How can a binder cover the greasy side chains on a helical surface while satisfying the charged and polar groups among them? That is the problem posed by this histidine-containing phosphotransfer (HPt) domain from Rhizorhapis, and the binder facing it is a nanobody. Nothing here has been measured: structures and outcomes alike come from a prediction model.

Target: MIKLDWERALENVDGSEDLLLELAKVFIESSPDMMQQAREAINSGDAGALHRAAHNIKGSARIFAVGDAVDEAMRLEVMGAEGDLRDAEECFAALDKTVAQLTAVLKELIGQAGAGEKKKL

Starting nanobody: QVQLVESGGGVVQAGGSLRLSCAASGSLGSINLMAWYRQAPGNVRRLVAAINHSGSYINYEDSVRGRFTISRDNAENTVSLQMNSLKPEDTAIYYCNVFDVDADDDKITVSWGQGTQVTVSS

The predicted pose of the binder on its target:
């Protein structure tokens, strides 16, 4: 399980929990497409497409202050920028696992926030 | 820094329509979320609708679903809220909100508009 520091992620949105939860929903919905774009770029050897897809994944993961996801996406981004995809499959596998873990944590936090709102009736 | 200018608020009878618009100054990256929030008297500010950069993600608060439509124009960095079938319960100050991740340095910014009053009379 990745370590998600929710308080640090809240700093990125000036303490707005509603905004951070909305961004979490955006990530959950969009990350499969971002990962598919990176996969397709690797499969076709398209370094430019890999660079762009990894850049988007990196920026999206940075919202939640998840160092492992940001670092893994940055490694793919550099591979794309340099045109050296020899280690791209291994790096993608690590990122894919980390993105799945982040998605699971975000889904859990969204569920907990909904439960908390009902209790505050 | 992104500056936001809302427009389109006003007074309208129940059942009427209004269109809110919010223009963001400067360039936005490809990772952003534009949203409308509202704050009724005596209540906290709540999300009304949100739309991401591509338009692939759109979310509405349950009480406005089917009546309000959020849209954006990325060439003009403008987000709009078409509000139809307005009810007195929709009376509030409406705020534009923009979250953005800078394309060059990944700096995150959150910006809020000054608010525009919407009043729906019986």
């Amino acid at each position: 399980m990745i370590k998600l520091d929710w308080e640090r992620a809240l700093e990125n949105v000036d303490g707005s929990e509603d905004l951070l939860l909305e961004l979490a929903k955006v990530f959950i919905e969009s990350s499969p497409d971002m990962m598919q774009q990176a996969r397709e770029a690797i499969n076709s050897g398209d370094a430019g497409a890999l660079h762009r897809a990894a850049h988007n994944i990196k920026g999206s993961a940075r919202i939640f202050a998840v160092g492992d996801a940001v670092d893994e996406a940055m490694r793919l981004e550099v591979m794309g920028a340099e045109g050296d995809l020899r280690d791209a499959e291994e790096c993608f596998a690590a990122l894919d696992k980390t993105v799945a873990q982040l998605t699971a944590v975000l889904k859990e936090l969204i569920g907990q926030a909904g439960a908390g709102e009902k209790k505050k009736l | 820094q992104v500056q936001l200018v809302e427009s389109g608020g006003g007074v309208v009878q129940a059942g009427g329509s209004l269109r809110l618009s919010c223009a963001a100054s400067g360039s936005l990256g490809s990772i952003n979320l534009m949203a409308w929030y509202r704050q009724a008297p005596g209540n906290v500010r709540r999300l009304v609708a949100a739309i991401n950069h591509s338009g692939s993600y759109i979310n509405y608060e349950d009480s406005v679903r089917g009546r309000f439509t959020i849209s954006r124009d990325n060439a003009e960095n403008t987000v709009s809220l078409q509000m139809n079938s307005l009810k007195p319960e929709d009376t509030a100050i409406y705020y534009c909100n923009v979250f953005d991740v800078d394309a060059d340095d990944d700096k995150i910014t959150v910006s809020w508009g000054q608010g525009t009053q919407v009043t729906v009379s019986s």

Numbering runs sequentially along each chain, without an antibody scheme. Each variant makes one swap in the template, the best nanobody so far.

The nanobody's A103, in CDR3, hydrogen-bonds through its backbone to target H55. Does A to V at position 103 improve predicted binding? No, it is neither better nor worse. Valine keeps the bond, which needs no particular side chain.

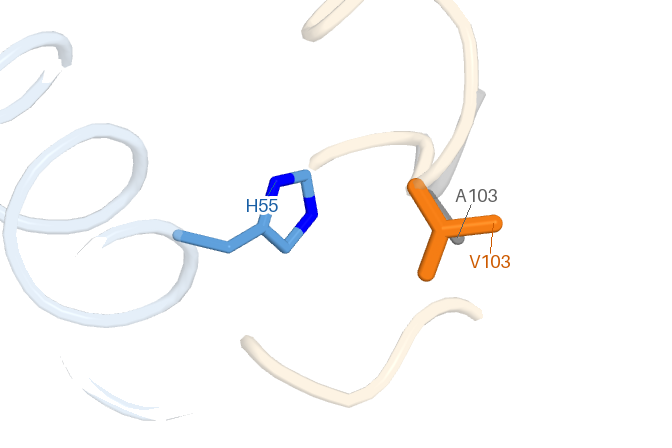
A to V at position 103 beside target H55, with the old side chain gray, the new one orange and target residues blue. The close-ups each come from a single predicted structure, whose polar contacts are dashed; a bond that most other predictions lack is treated as absent in the text.

H53, in CDR2, has no steady contact with the target. If H to E at position 53 were the only difference, would predicted binding stay the same? No, it would increase, and this variant becomes the template. Glutamate makes no steady contact either, so the contacts leave the gain unexplained.

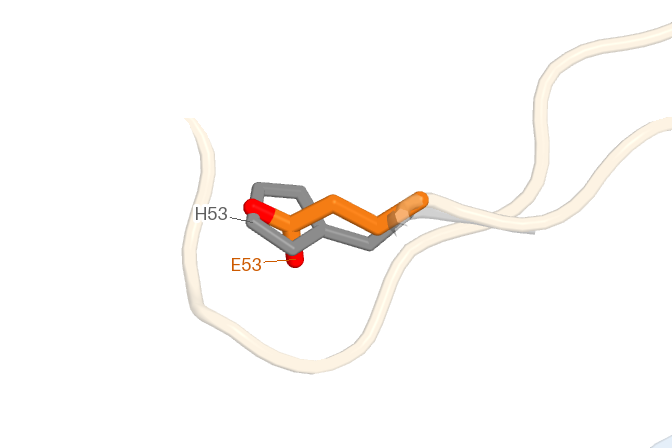
H to E at position 53, with no target residue close enough to draw.

Y57, in CDR2, hydrogen-bonds to target E22 and lies against K25, V26 and E29. Is the nanobody predicted to bind worse after Y to P at position 57? Yes, far worse. The model cannot place this variant with confidence. Proline lacks both the aromatic face and the hydroxyl, and may also distort the loop.

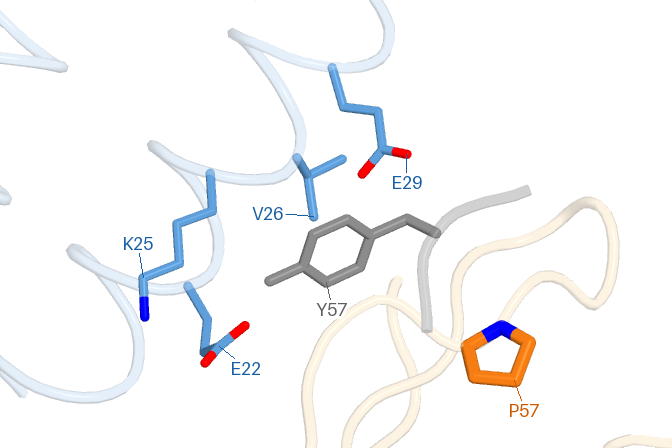
Y to P at position 57, laid onto the template's pose, with target E22, K25, V26 and E29.

Does A to D at position 103, where the backbone bonds to target H55, lose or gain predicted affinity? Neither. That bond survives the added charge, and although the nanobody's S30 loses its hydrogen bond to target N56, the cost appears negligible.

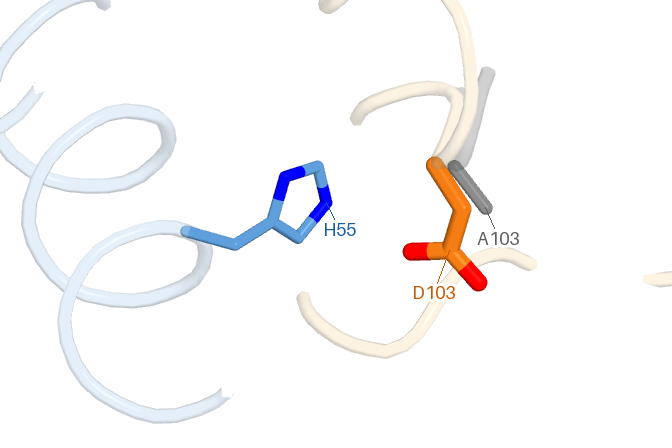
A to D at position 103 beside target H55.

With Y to S at position 57, replacing the tyrosine that meets target E22, K25, V26 and E29, should we expect improvement? No, expect a large decline. Serine touches V26 and hydrogen-bonds to E29, but loses E22 and K25. A hydroxyl on so short a side chain probably cannot match tyrosine's reach or coverage.

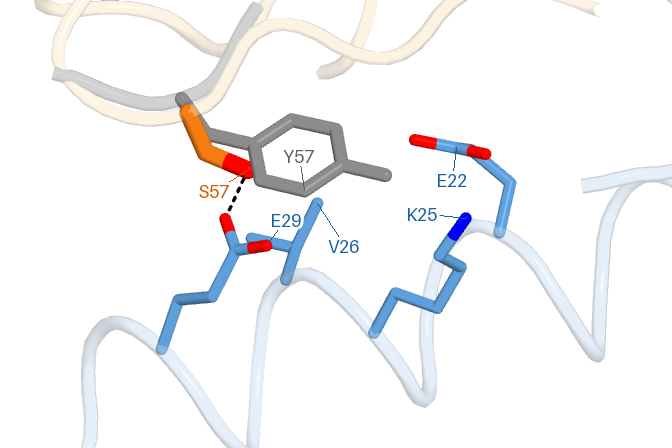
Y to S at position 57, with target E22, K25, V26 and E29.

A50, in CDR2, only grazes target E22. Should we worry about A to M at position 50? Yes, binding is predicted to worsen greatly. Methionine presses against E22, while the nanobody's N59 stops packing there, its F99 leaves target L19, and its A103 loses the bond to H55. The longer side chain likely crowds the interface.

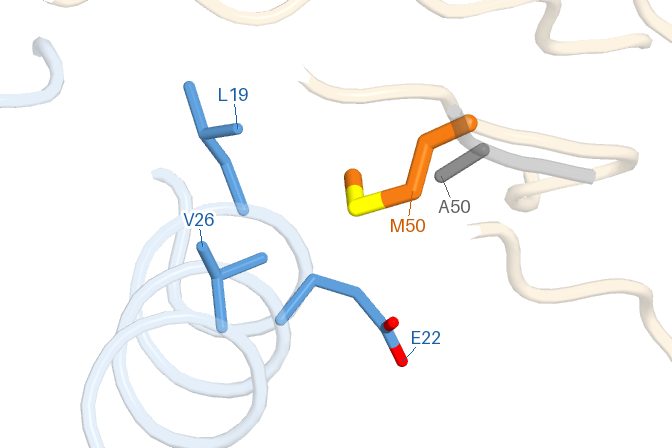
A to M at position 50, with target L19, E22 and V26.

Y57 offers its hydroxyl to target E22 and its ring to K25, V26 and E29. Does Y to F at position 57 improve predicted binding? No, it is a regression. Phenylalanine keeps the ring contacts but cannot bond to E22. The decline is smaller than with serine, suggesting that ring and hydroxyl both contribute.

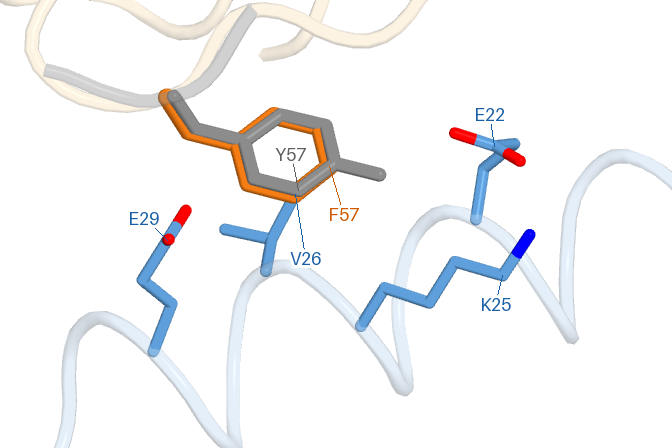
Y to F at position 57, with target E22, K25, V26 and E29.

S30, in CDR1, hydrogen-bonds to target N56. With S to G at position 30 as the only difference, would predicted binding remain the same? Yes, about the same. Glycine has no lasting contact, so the bond seems dispensable, perhaps because water can satisfy N56 equally well.

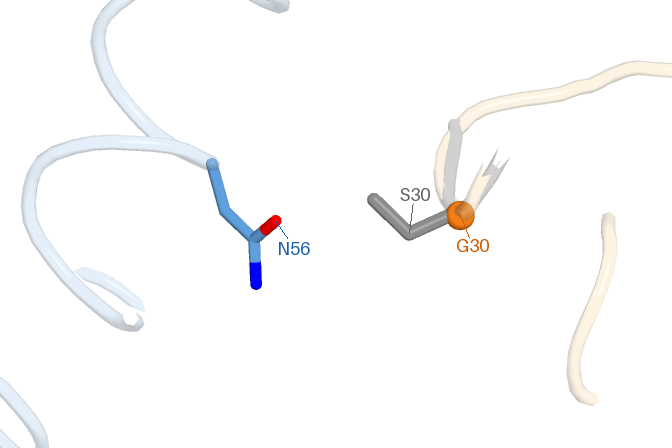
S to G at position 30 beside target N56.

V101, in CDR3, brushes target G59 and I63. Is predicted binding worse after V to S at position 101? No, it is about the same. Serine hydrogen-bonds to the backbone of G59. Meanwhile the nanobody's A103 loses target H55, its D106 loses a salt bridge to K58, and its I108 leaves I63. Gain and losses may cancel, or may all be minor.

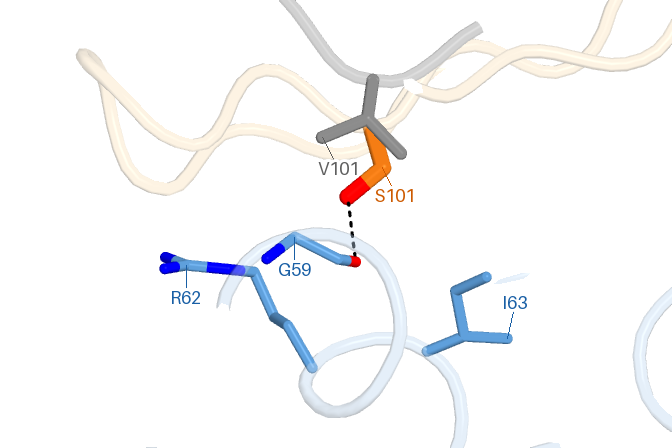
V to S at position 101, with target G59, R62 and I63.

I31, in CDR1, rests against target N56, G59 and S60. Does I to N at position 31 lose or gain predicted affinity? It loses affinity. Asparagine hydrogen-bonds to S60 but gives up the packing, and the nanobody's I108 leaves target I63. The exposed surface around a helical glycine probably suits a close-fitting nonpolar side chain better.

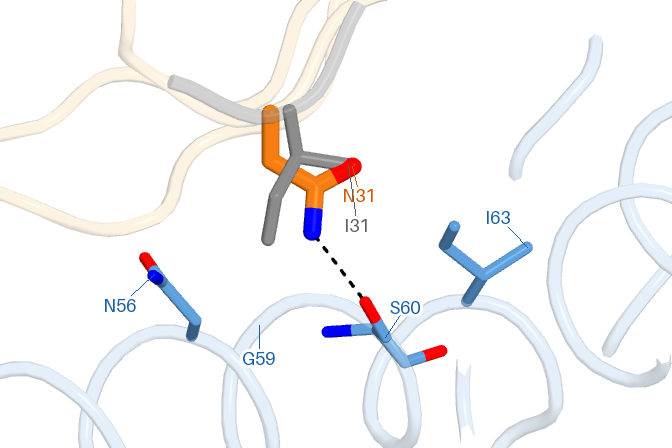
I to N at position 31, with target N56, G59, S60 and I63.

Should we expect improvement from A to T at position 103, the backbone partner of target H55? No, expect no meaningful change. Threonine keeps the bond, as valine and aspartate do, so the side chain here seems to matter little.

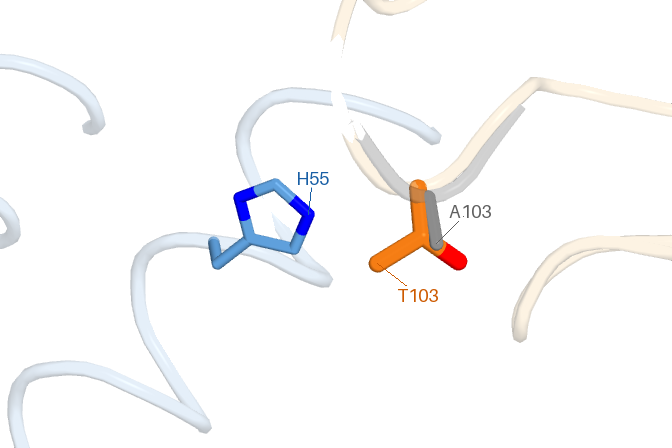
A to T at position 103 beside target H55.

N97, in CDR3, makes only glancing contact with target L19. Is N to R at position 97 cause for concern? No, it is predicted to enhance binding, and this variant becomes the template. Arginine forms a salt bridge with target D18, hydrogen-bonds to S16 and lies along L19, while the nanobody's framework Y37 gains a hydrogen bond to D18. A long side chain with a positive tip suits a leucine beside an acid. These gains apparently outweigh the lost contacts of the nanobody's A103, D106 and I108 with target H55, K58 and I63, respectively.

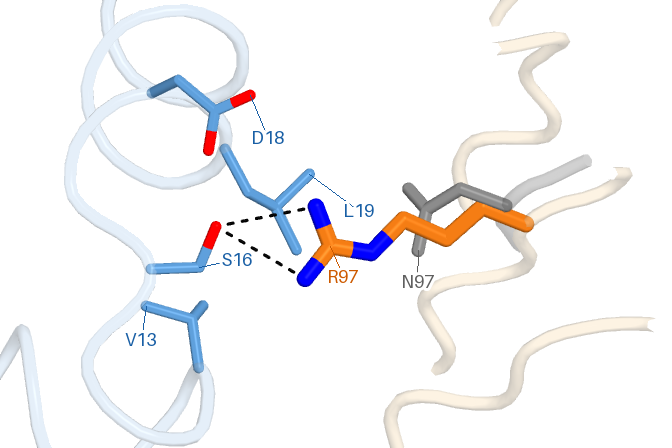
N to R at position 97, with target V13, S16, D18 and L19.

In this template, Y57 both bonds to and packs against target E22, and still covers K25, V26 and E29. Does Y to W at position 57 improve predicted binding? No, it is a large regression, with no reliable placement on the target. Tryptophan is bulkier and carries its hydrogen-bond donor elsewhere, so it may fit neither the space nor E22.

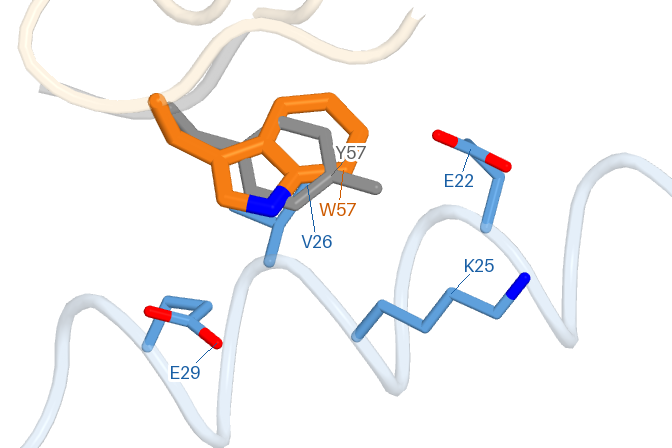
Y to W at position 57, laid onto the template's pose, with target E22, K25, V26 and E29.

I31 now sits against target N56 and G59. Would predicted binding stay the same with only I to F at position 31? No, it would decrease. The ring meets target V26, S60 and I63 instead, and the nanobody's D106 regains its salt bridge to K58. Like asparagine, phenylalanine abandons N56 and G59, suggesting that shape matters here as well as greasiness.

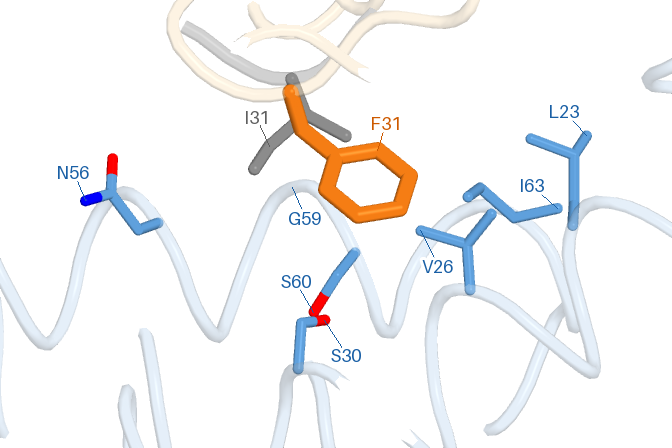
I to F at position 31, with target L23, V26, S30, N56, G59, S60 and I63.

F99, in CDR3, contacts the nonpolar patch of target V13, L19, L23 and I63. Is predicted binding worse after F to L at position 99? No, it is better, and this variant becomes the template. Leucine touches only L19 and L23, but the nanobody's Y37, A50 and I108 gain packing against target D18, E22 and I63, respectively. The smaller side chain may let the surrounding surfaces settle closer.

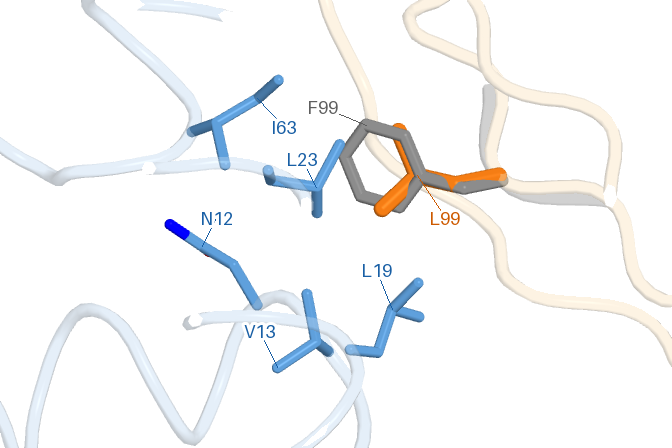
F to L at position 99, with target N12, V13, L19, L23 and I63.

L33, in CDR1, lies against target L23. Does L to D at position 33 lose or gain predicted affinity? It loses a great deal. Aspartate still touches L23, but the nanobody's Y37 parts from target D18 and its Y57 loses the bond to E22. Burying a negative charge against a leucine, near the acidic E22, is probably costly.

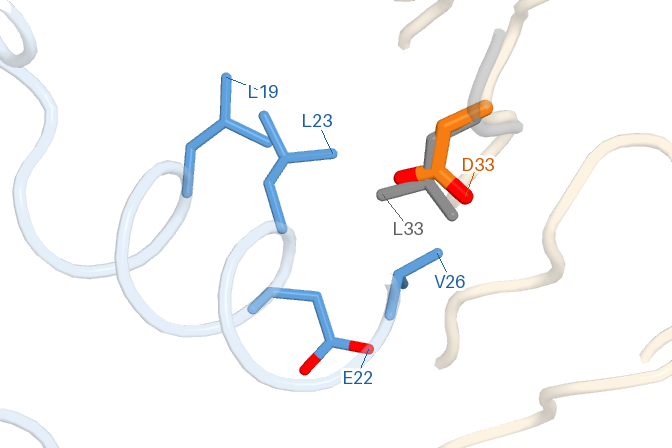
L to D at position 33, with target L19, E22, L23 and V26.

Y57 keeps its contacts with target E22, K25, V26 and E29 in the template carrying L99. Should we expect improvement from Y to W at position 57 here? No, expect a large decline. Again no dependable pose emerges, so the apparent misfit of tryptophan persists with either residue at position 99.

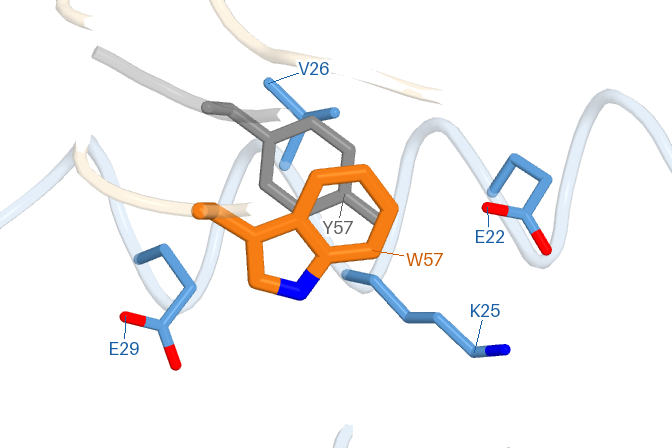
Y to W at position 57, with target E22, K25, V26 and E29.

The best design combines H to E at position 53, N to R at position 97 and F to L at position 99. It is predicted to bind far better than the starting nanobody, with a confidently modelled interface.

Final nanobody: QVQLVESGGGVVQAGGSLRLSCAASGSLGSINLMAWYRQAPGNVRRLVAAINESGSYINYEDSVRGRFTISRDNAENTVSLQMNSLKPEDTAIYYCRVLDVDADDDKITVSWGQGTQVTVSS

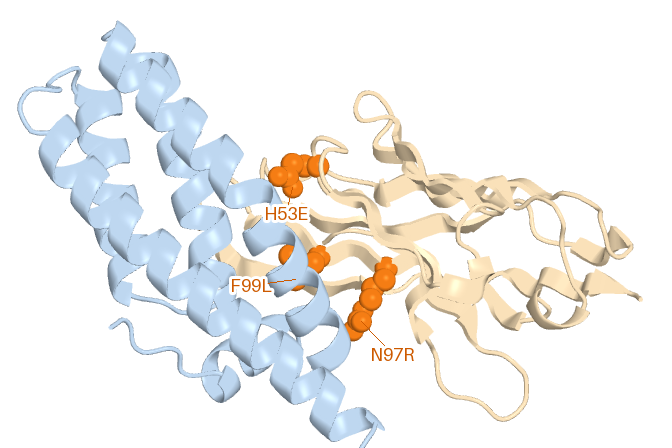
The final complex, with the target pale blue, the nanobody pale orange and side chains that differ from the start as orange spheres.

Against this target, the predictions favor a compact nonpolar core with well-placed polar partners around it. Leucines at nanobody positions 33 and 99 cover target L23, and L99 also meets L19, with I108 and V110 extending the cover to I63 and V13. Isoleucine at position 31 fits against target N56 and G59.

The target's acids call for donors with the right reach: arginine at position 97, joined by Y37, for D18, and tyrosine at position 57, joined by N59, for E22. That tyrosine's ring also covers K25, V26 and E29. Glutamate is favored over histidine at position 53 for no visible reason, while positions 30, 101 and 103 tolerate the swaps tried.

The predictions argue against replacing Y57, putting a negative charge at position 33, making position 31 polar or aromatic, and adding bulk at position 50. At position 99, they prefer leucine to the larger phenylalanine, even though it touches less of the target itself.